Interviewer: What surface of the target does this antibody Fv cover?

Designer: Mainly a helix bearing charged and hydrophobic side chains, plus parts of nearby strands. The target is a DUF2188 domain-containing protein from an unclassified Rhodanobacter, possibly just one domain of it. Every structure here is computed, and every effect comes from a model's assessment of the interface rather than a measurement.

Interviewer: The target sequence is MSVVFTIKEESNGLWGVYRDCELLIKQLTAAAAIKDGRELARLIHGQSGEAVTVALETPYSSILLARYAKPAPMLKLVAA

The starting Fv, numbered sequentially along each chain, is VH: QVQLQESGPGLVAPSQSLSITCTVSGFSLTSYDINWVRQPPGKGLEWLGMILVRRITLYNSALKSRLSISKDNSKSQVFLKMNSLHTDDTARYYCARYEDYGLGYWGQGTTLTVSS VL: DIVLTQSPASLSASVGETVTITCRASGNIGNALAWYQQKQGKSPQLLVYYASNLADGVPSRFSGSGSGTQYSLKINSLQPEDFGSYYCQHSYNFTFTFGGGTKLEIK

Here is the predicted structure of the unmutated complex.
């Protein structure tokens, strides 16, 4: 399952984080939206191992910011 | 060595508020997400929510209106707050470290009893 | 929210037998499924992630399988230390959901 997070400016000059057209976080600065979008993408990628893409959407283009495609690290057991 | 330890009030009256602290050691809260899970006596596990490294919080939708998770990175502490307690909130409460694909390190849990 | 239905709710088996526990999701979860073991009086421990990957230190007699909405945990050659409760868990739409659990009792 491929997942796309979109960082997009709202009509009020603040930014939002979307997943598949669903607004998840709103009223952010651009920098905060990029950082929070990458954080959520990391979480989703870690849960399934599926590829996750973060894109900046402007009126003119869609710009790739990050892609998470590596398998998550293996769980380490506590040493006795 | 990674450790998580929950501490809370033990006994609380209905309608009051709960505050439980998860104290972590062996790792930094700036690097790992922390989850809260509870287990009523004789019943199964119920996920409550999590706090991400950047303090984004996610909650069980059925409990969201009553829950608040926060943390203090410098004290290595994560806090679970729950308002408007019912007797149904009686459970063992765990904190657990998220390993990017599962909950690999758990505290021993702390029991909360909600009783008048 | 996606609901996980585990079956059976309880199970008795003898040492050396093979048992299978199932977890059915109410919607496709894309292999974002984990299994946990909880022994009596202890905290849960992760057994399987991504539906089929064994966590470090988990004996090879455990195996996970499935995709989409149907998942299974299989325990070959059951040992006395395997008794306890088993839970499946998924993540979808930023929630984690546990199944209702399966209690495994050794005869």
């Amino acid at each position: 399952m491929s997942v796309v997070f979109t960082i997009k400016e709202e009509s009020n000059g603040l930014w939002g984080v979307y997943r598949d057209c669903e607004l998840l976080i709103k009223q952010l600065t651009a920098a905060a939206a990029i950082k929070d979008g990458r954080e959520l993408a990391r979480l989703i990628h870690g849960q399934s191992g599926e590829a996750v893409t973060v894109a900046l959407e402007t009126p003119y283009s869609s710009i790739l910011l990050a892609r998470y495609a590596k398998p998550a690290p293996m769980l380490k057991l506590v040493a006795a | 060595q990674v450790q998580l330890q929950e501490s809370g009030p033990g006994l609380v009256a209905p309608s009051q508020s709960l505050s439980i602290t998860c104290t972590v050691s062996g790792f930094s809260l700036t690097s790992y997400d922390i989850n809260w899970v509870r287990q009523p006596p004789g019943k199964g596990l119920e996920w409550l929510g999590m706090i991400l490294v950047r303090r984004i919080t996610l909650y069980n939708s059925a409990l969201k209106s009553r829950l608040s998770i926060s943390k203090d990175n410098s004290k290595s502490q994560v806090f679970l707050k729950m308002n408007s307690l019912h007797t149904d909130d009686t459970a063992r409460y765990y904190c657990a470290r998220y390993e990017d694909y599962g909950l690999g390190y758990w505290g021993q849990g702390t029991t909360l009893t909600v009783s008048s | 929210d996606i609901v996980l239905t585990q079956s059976p709710a309880s199970l008795s088996a003898s040492v050396g037998e093979t048992v299978t526990i199932t977890c059915r999701a109410s919607g496709n979860i894309g292999n974002a499924l984990a299994w946990y073991q909880q022994k009596q009086g202890k905290s849960p421990q992760l057994l399987v992630y991504y539906a089929s990957n064994l966590a470090d230190g988990v004996p090879s007699r455990f195996s996970g399988s499935g995709s989409g909405t149907q998942y299974s945990l299989k325990i070959n050659s059951l040992q006395p230390e395997d008794f306890g409760s088993y839970y499946c868990q998924h993540s979808y739409n930023f929630t984690f959901t546990f199944g209702g659990g399966t209690k495994l009792e050794i005869k």

Each candidate is compared with the template, the best design so far. Does changing VH L to F at position 52, I to L at 56 and Y to F at 101 make association less stable?

Designer: Yes, it is predicted to be less stable. In the template, VH L52 rests on target E39 and L43, VH I56 on I25, D36, E39 and L40, and VH Y101 only grazes G46. The candidate has no reliable placement, so I can't trace the loss to any one mutation.

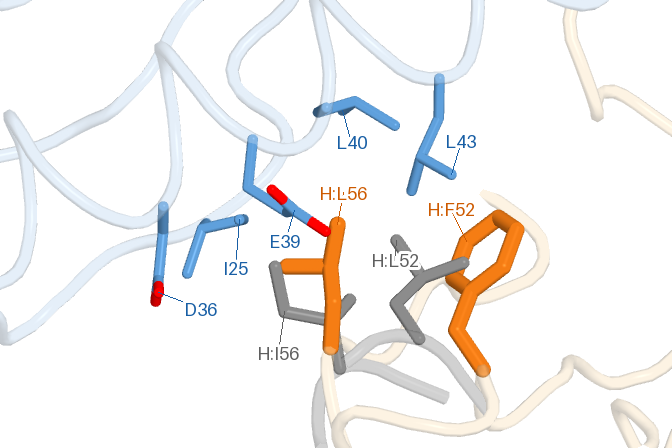
VH I to L at 56 and L to F at 52 near target I25, D36, E39, L40 and L43, with old side chains gray, new ones orange and target residues blue. Here and below, any dashes link polar atoms that lie close in one sampled model; the text counts only contacts that most of the models share.

Interviewer: If the template acquires VH V to P at position 53, VH Y to F at 98 and VL N to D at 93, which way does binding move?

Designer: Upward, the model predicts, and this becomes the template. VL D93 forms a salt bridge with target R19, which asparagine hardly reached. VH F98, lacking the hydroxyl, keeps target L43 and adds G46 and Q47. VH P53 lies against target E39, replacing valine's backbone hydrogen bond, and VL F94 gains a backbone hydrogen bond to Q47. The three mutations share the credit.

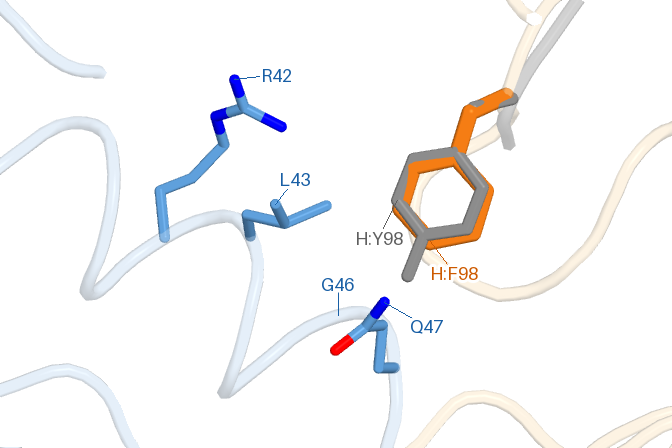
VH Y to F at 98, with target R42, L43, G46 and Q47.

Interviewer: Better, worse or a tie: VH R to N at position 54, VH I to N at 56 and VL S to R at 91?

Designer: Far worse, by prediction, with no dependable binding geometry. Asparagine cannot reproduce VH R54's salt bridge to target D36, and is a polar substitute for VH I56 against I25 and L40. Arginine also adds bulk where VL S91 meets target Q47. Any of these could contribute.

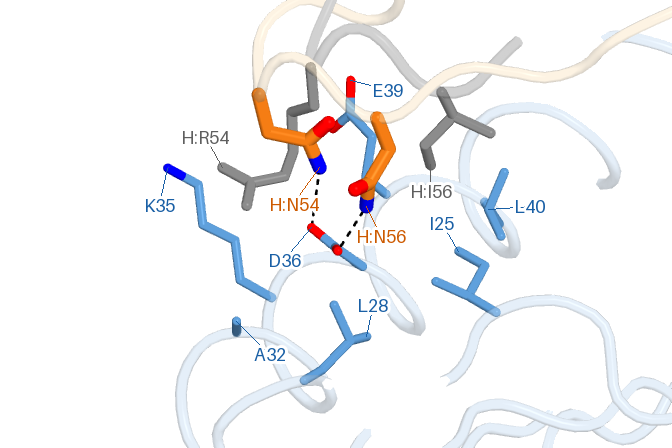
VH R to N at 54 and I to N at 56, with target I25, K35, D36, E39 and L40.

Interviewer: Would VL F to W at position 96 help or hurt?

Designer: It is expected to hurt. Both rings lie against target Q47, but with tryptophan, VH M50 loses target L43, VH F98 loses G46 and VL A32 loses S48. Despite gains elsewhere, the larger ring seems to disturb its neighbours' fit.

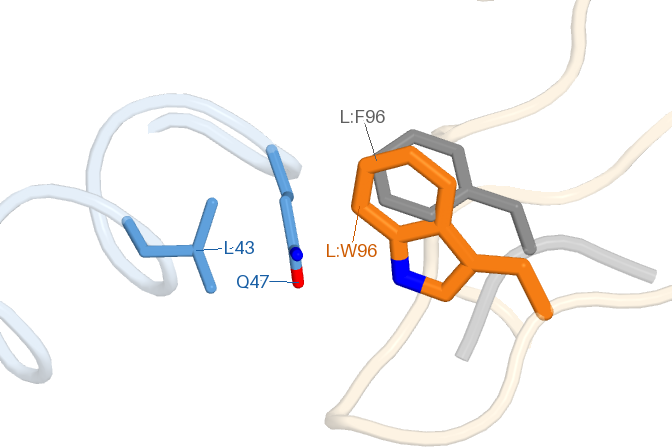
VL F to W at 96, with target L43 and Q47.

Interviewer: Is VH L to I at position 52, with VH F to L at 98 and VL A to V at 32, an upgrade?

Designer: No, it's a large predicted downgrade, and the model cannot settle on a complex. The template residues touch target E39 and L43, the L43 to Q47 stretch, and S48, respectively. All the replacements are hydrophobic, so I suspect shape is the problem.

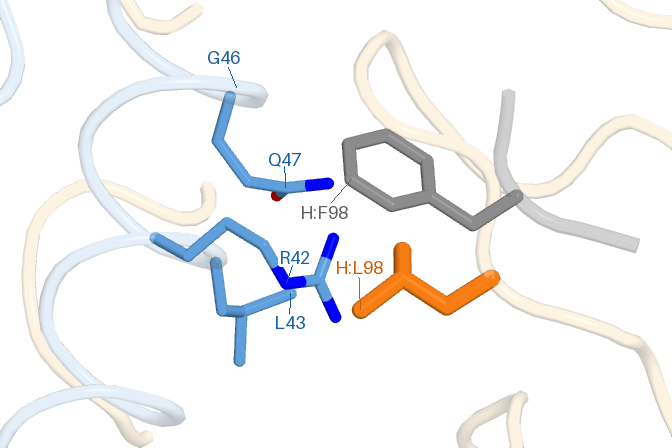
VH F to L at 98, with target R42, L43, G46 and Q47.

Interviewer: Is association destabilized by VH L to S at position 58, VL S to N at 91 and VL Y to G at 92?

Designer: Yes, severely in the prediction, leaving no trustworthy placement. VL S91 sits against target Q47, while VH L58 and VL Y92 only brush L43 and Q47. Those light contacts explain little, though glycine might loosen the VL loop and asparagine might crowd it.

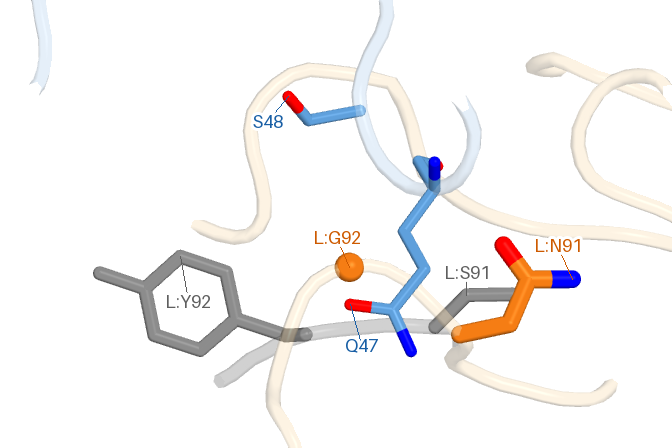
VL Y to G at 92 and S to N at 91, laid onto the template's pose, with target Q47 and S48.

Interviewer: Where does binding go with just VL S to L at position 91?

Designer: Downward, most likely. Leucine is bigger, yet makes less contact with target Q47 than serine does. VH F98 also loses G46 and Q47, and VH M50 loses L43. I infer that a small polar residue fits here better than a bulky hydrophobic one.

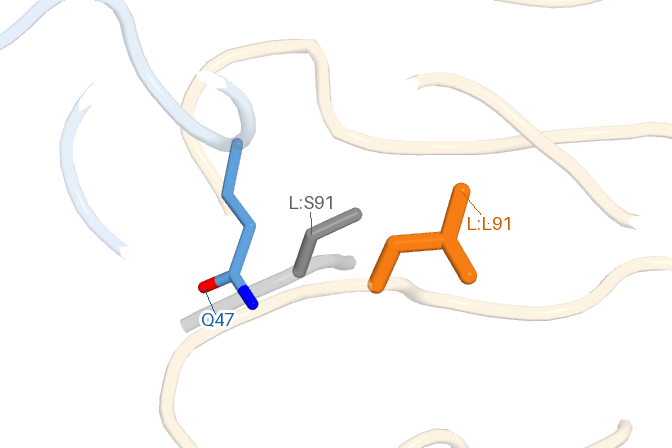
VL S to L at 91, with target Q47.

Interviewer: How would you tag VH R to S at position 54?

Designer: Far worse, as computed. The template's arginine bridges to target D36, lies along K35 and E39, and makes a backbone hydrogen bond to E39. With serine alone changed, the predicted complex becomes unreliable. Arginine's reach and charge apparently outweigh any repulsion from target K35.

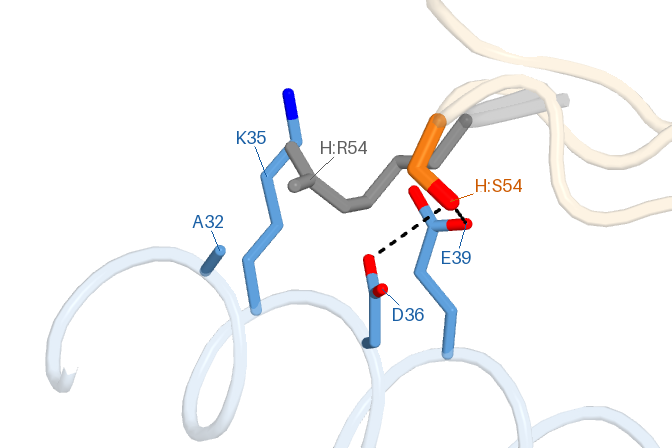
VH R to S at 54, with target A32, K35, D36 and E39.

Interviewer: Do VH F to L at position 98, VH Y to E at 101 and VL Y to E at 50 help or hurt?

Designer: They hurt, according to the model. VH L98 keeps target Q47 but loses L43 and G46, and VH E101 finds no lasting partner. VL E50 shifts tyrosine's hydrogen bond from the target's G46 backbone to G49 and gains a salt bridge with K70. However, the bridges from VH D100 to target R42 and VL D93 to R19 disappear, so a new charge pair is no guarantee of a net gain.

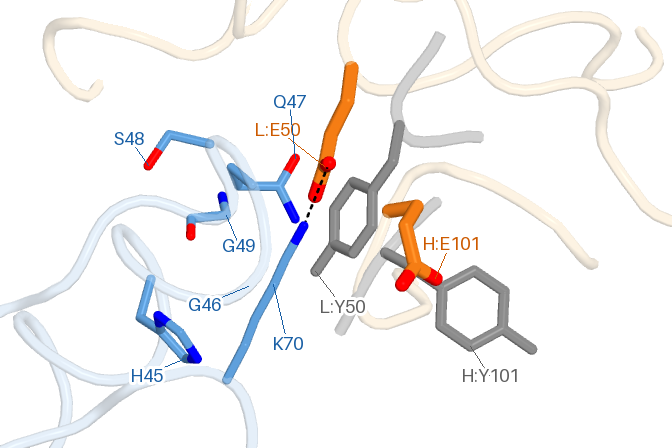
VL Y to E at 50 and VH Y to E at 101, with target G46, S48, G49 and K70.

Interviewer: Is VL A to Y at position 32 an upgrade over the template?

Designer: No, it's a steep predicted downgrade. Alanine's methyl group already touches target S48, and with tyrosine no convincing arrangement emerges. There is probably too little room for a ring.

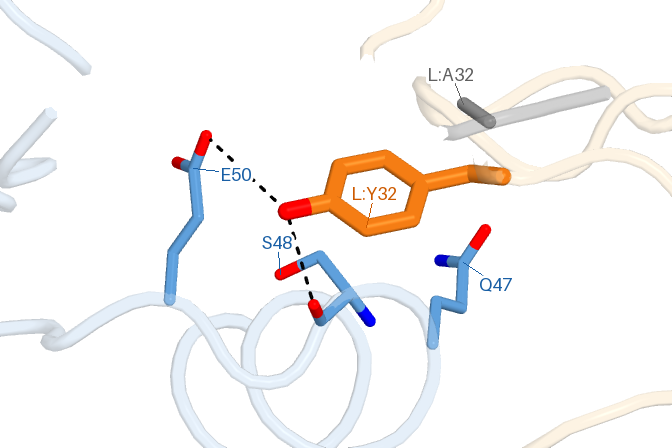
VL A to Y at 32, with target Q47, S48 and E50.

Interviewer: Does VL A to G at position 32 make association less stable?

Designer: No, it is predicted to become more stable, and this is the new template. Glycine only skims target Q47 and S48, while VH R54 adds contact with D36 and VL D93 gains a backbone hydrogen bond to Q47. Both gains also appear in losing candidates, so they aren't a full explanation. Removing the methyl may relieve crowding, consistent with the tyrosine result.

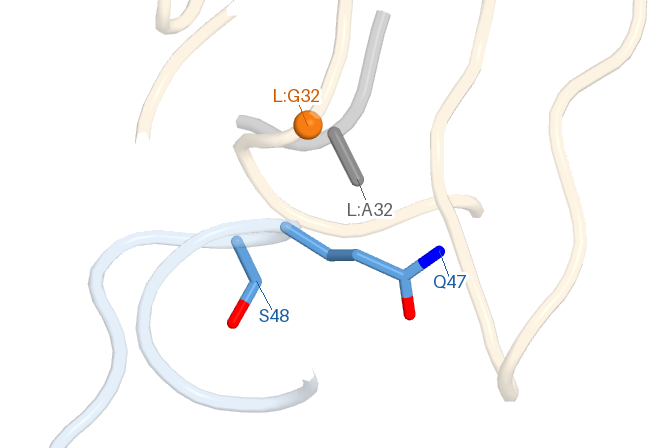
VL A to G at 32, with target Q47 and S48.

Interviewer: Suppose the template takes VH T to E at position 57, VL N to K at 31 and VL F to L at 94. Which way does binding move?

Designer: Downward, in the model. VH position 57 has no stable target contact either way, and VL position 31 still just brushes S48. VL L94 keeps target L40, L43 and I44 but loses F5 and L24, and VL D93 loses its hydrogen bond to Q47. Poorer filling of that hydrophobic patch is my leading guess, although the mutation isn't isolated.

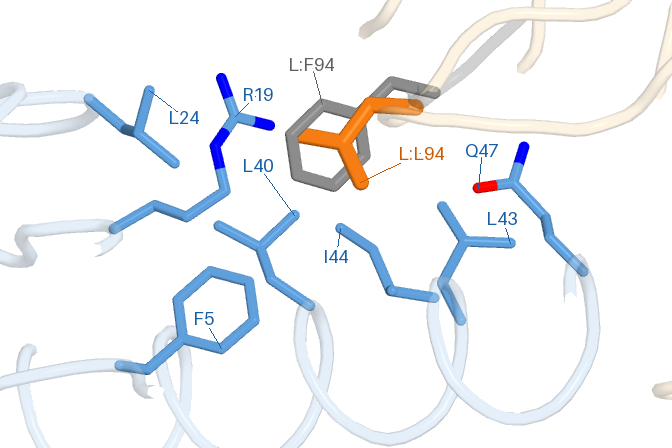
VL F to L at 94, with target F5, L24, L40, L43 and I44.

Interviewer: Better, worse or a tie for VL G to D at position 32, Y to R at 92 and T to Q at 95?

Designer: Far worse, by prediction. VL D32 presses against target S48 and VL R92 gains a salt bridge with target E50. But VL Q95 loses threonine's backbone hydrogen bond to target Q47, and VL S91, D93 and F94 lose their hydrogen bonds to that residue too. The loop's hold on Q47 seems worth more than the new bridge.

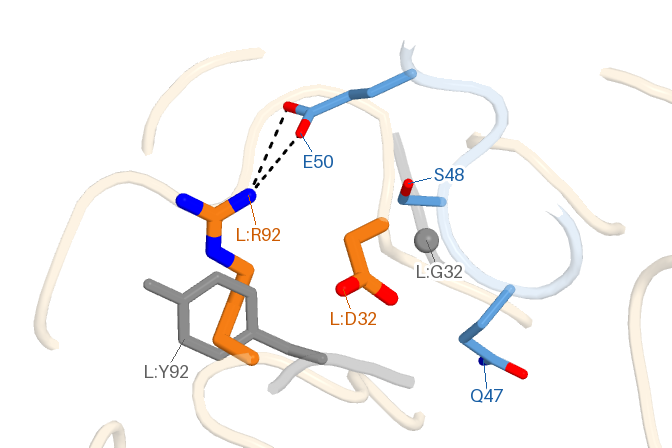
VL G to D at 32 and Y to R at 92, with target Q47, S48 and E50.

Interviewer: Would VH M to L at position 50, VH R to L at 54 and VL F to Y at 94 help or hurt?

Designer: They are expected to hurt badly, and the binder's position becomes uncertain. VH M50 normally touches target L43, and tyrosine would bring a hydroxyl to VL F94's hydrophobic patch. Losing VH R54's bridge to target D36 could be enough, given the serine result, so the other mutations can't be judged.

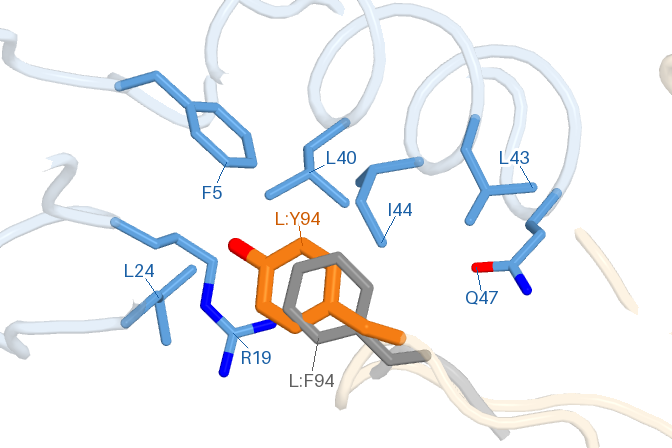
VL F to Y at 94, with target F5, L24, L40, L43 and I44.

Interviewer: Is VH P to K at position 53, with VH Y to Q at 101 and VL S to H at 91, an upgrade?

Designer: No, it's a large computed downgrade. VH K53 trades proline's contact with target E39 for a backbone hydrogen bond and puts positive charge near R42. VH Q101 loses tyrosine's faint contact with target G46. VL H91 still touches target Q47 but lacks serine's hydrogen bond to its backbone. Repulsion and lost hydrogen bonding may both contribute.

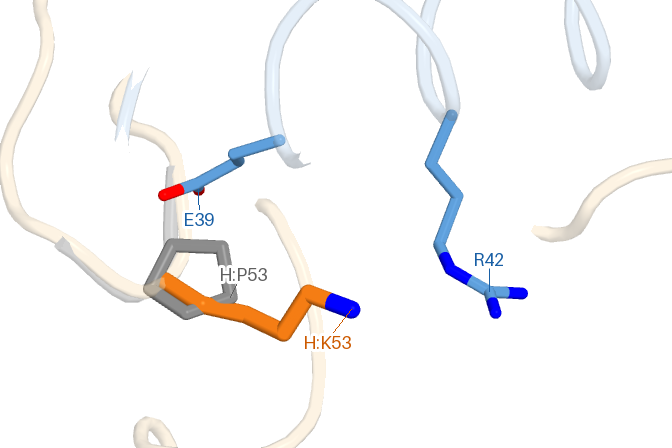
VH P to K at 53, with target E39 and R42.

Interviewer: Which design comes out best overall?

Designer: The one carrying VH V to P at 53, VH Y to F at 98, VL N to D at 93 and VL A to G at 32. Its predicted binding is far better than the start's, with a confidently modelled interface. Its sequence is VH: QVQLQESGPGLVAPSQSLSITCTVSGFSLTSYDINWVRQPPGKGLEWLGMILPRRITLYNSALKSRLSISKDNSKSQVFLKMNSLHTDDTARYYCARFEDYGLGYWGQGTTLTVSS VL: DIVLTQSPASLSASVGETVTITCRASGNIGNGLAWYQQKQGKSPQLLVYYASNLADGVPSRFSGSGSGTQYSLKINSLQPEDFGSYYCQHSYDFTFTFGGGTKLEIK

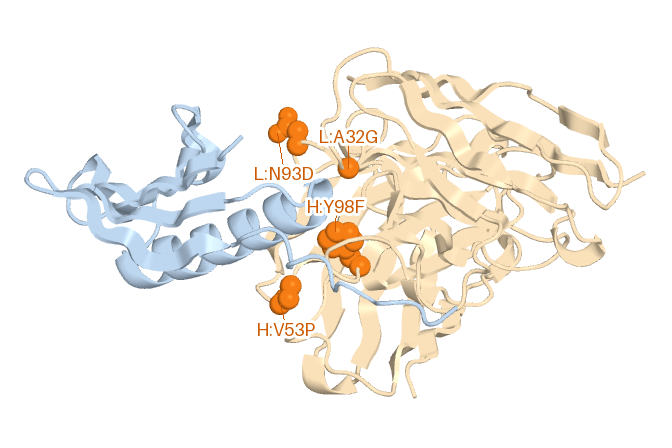
The final complex, with the target pale blue, the binder pale orange and side chains that differ from the start as orange spheres.

Interviewer: So what does this target want from a binder?

Designer: The predictions favor complementary charges: VH R54 for target D36, VH D33 and D100 for R42, and VL D93 for R19. They favor hydrophobic cover for the helix, with VH M50, L52 and F98 around target L43, VH I56 on L40, and VL F94 reaching across to F5 and L24. Around target Q47 and S48, they favor a close fit: glycine at VL 32, serine at VL 91, phenylalanine at VL 96, and backbone hydrogen bonds to Q47 from VL 93 through 95.

Single mutations give the clearest warnings, against shortening VH R54 to serine or adding bulk at VL 32, 91 or 96. The combined ones suggest avoiding new salt bridges that come at the cost of established contacts.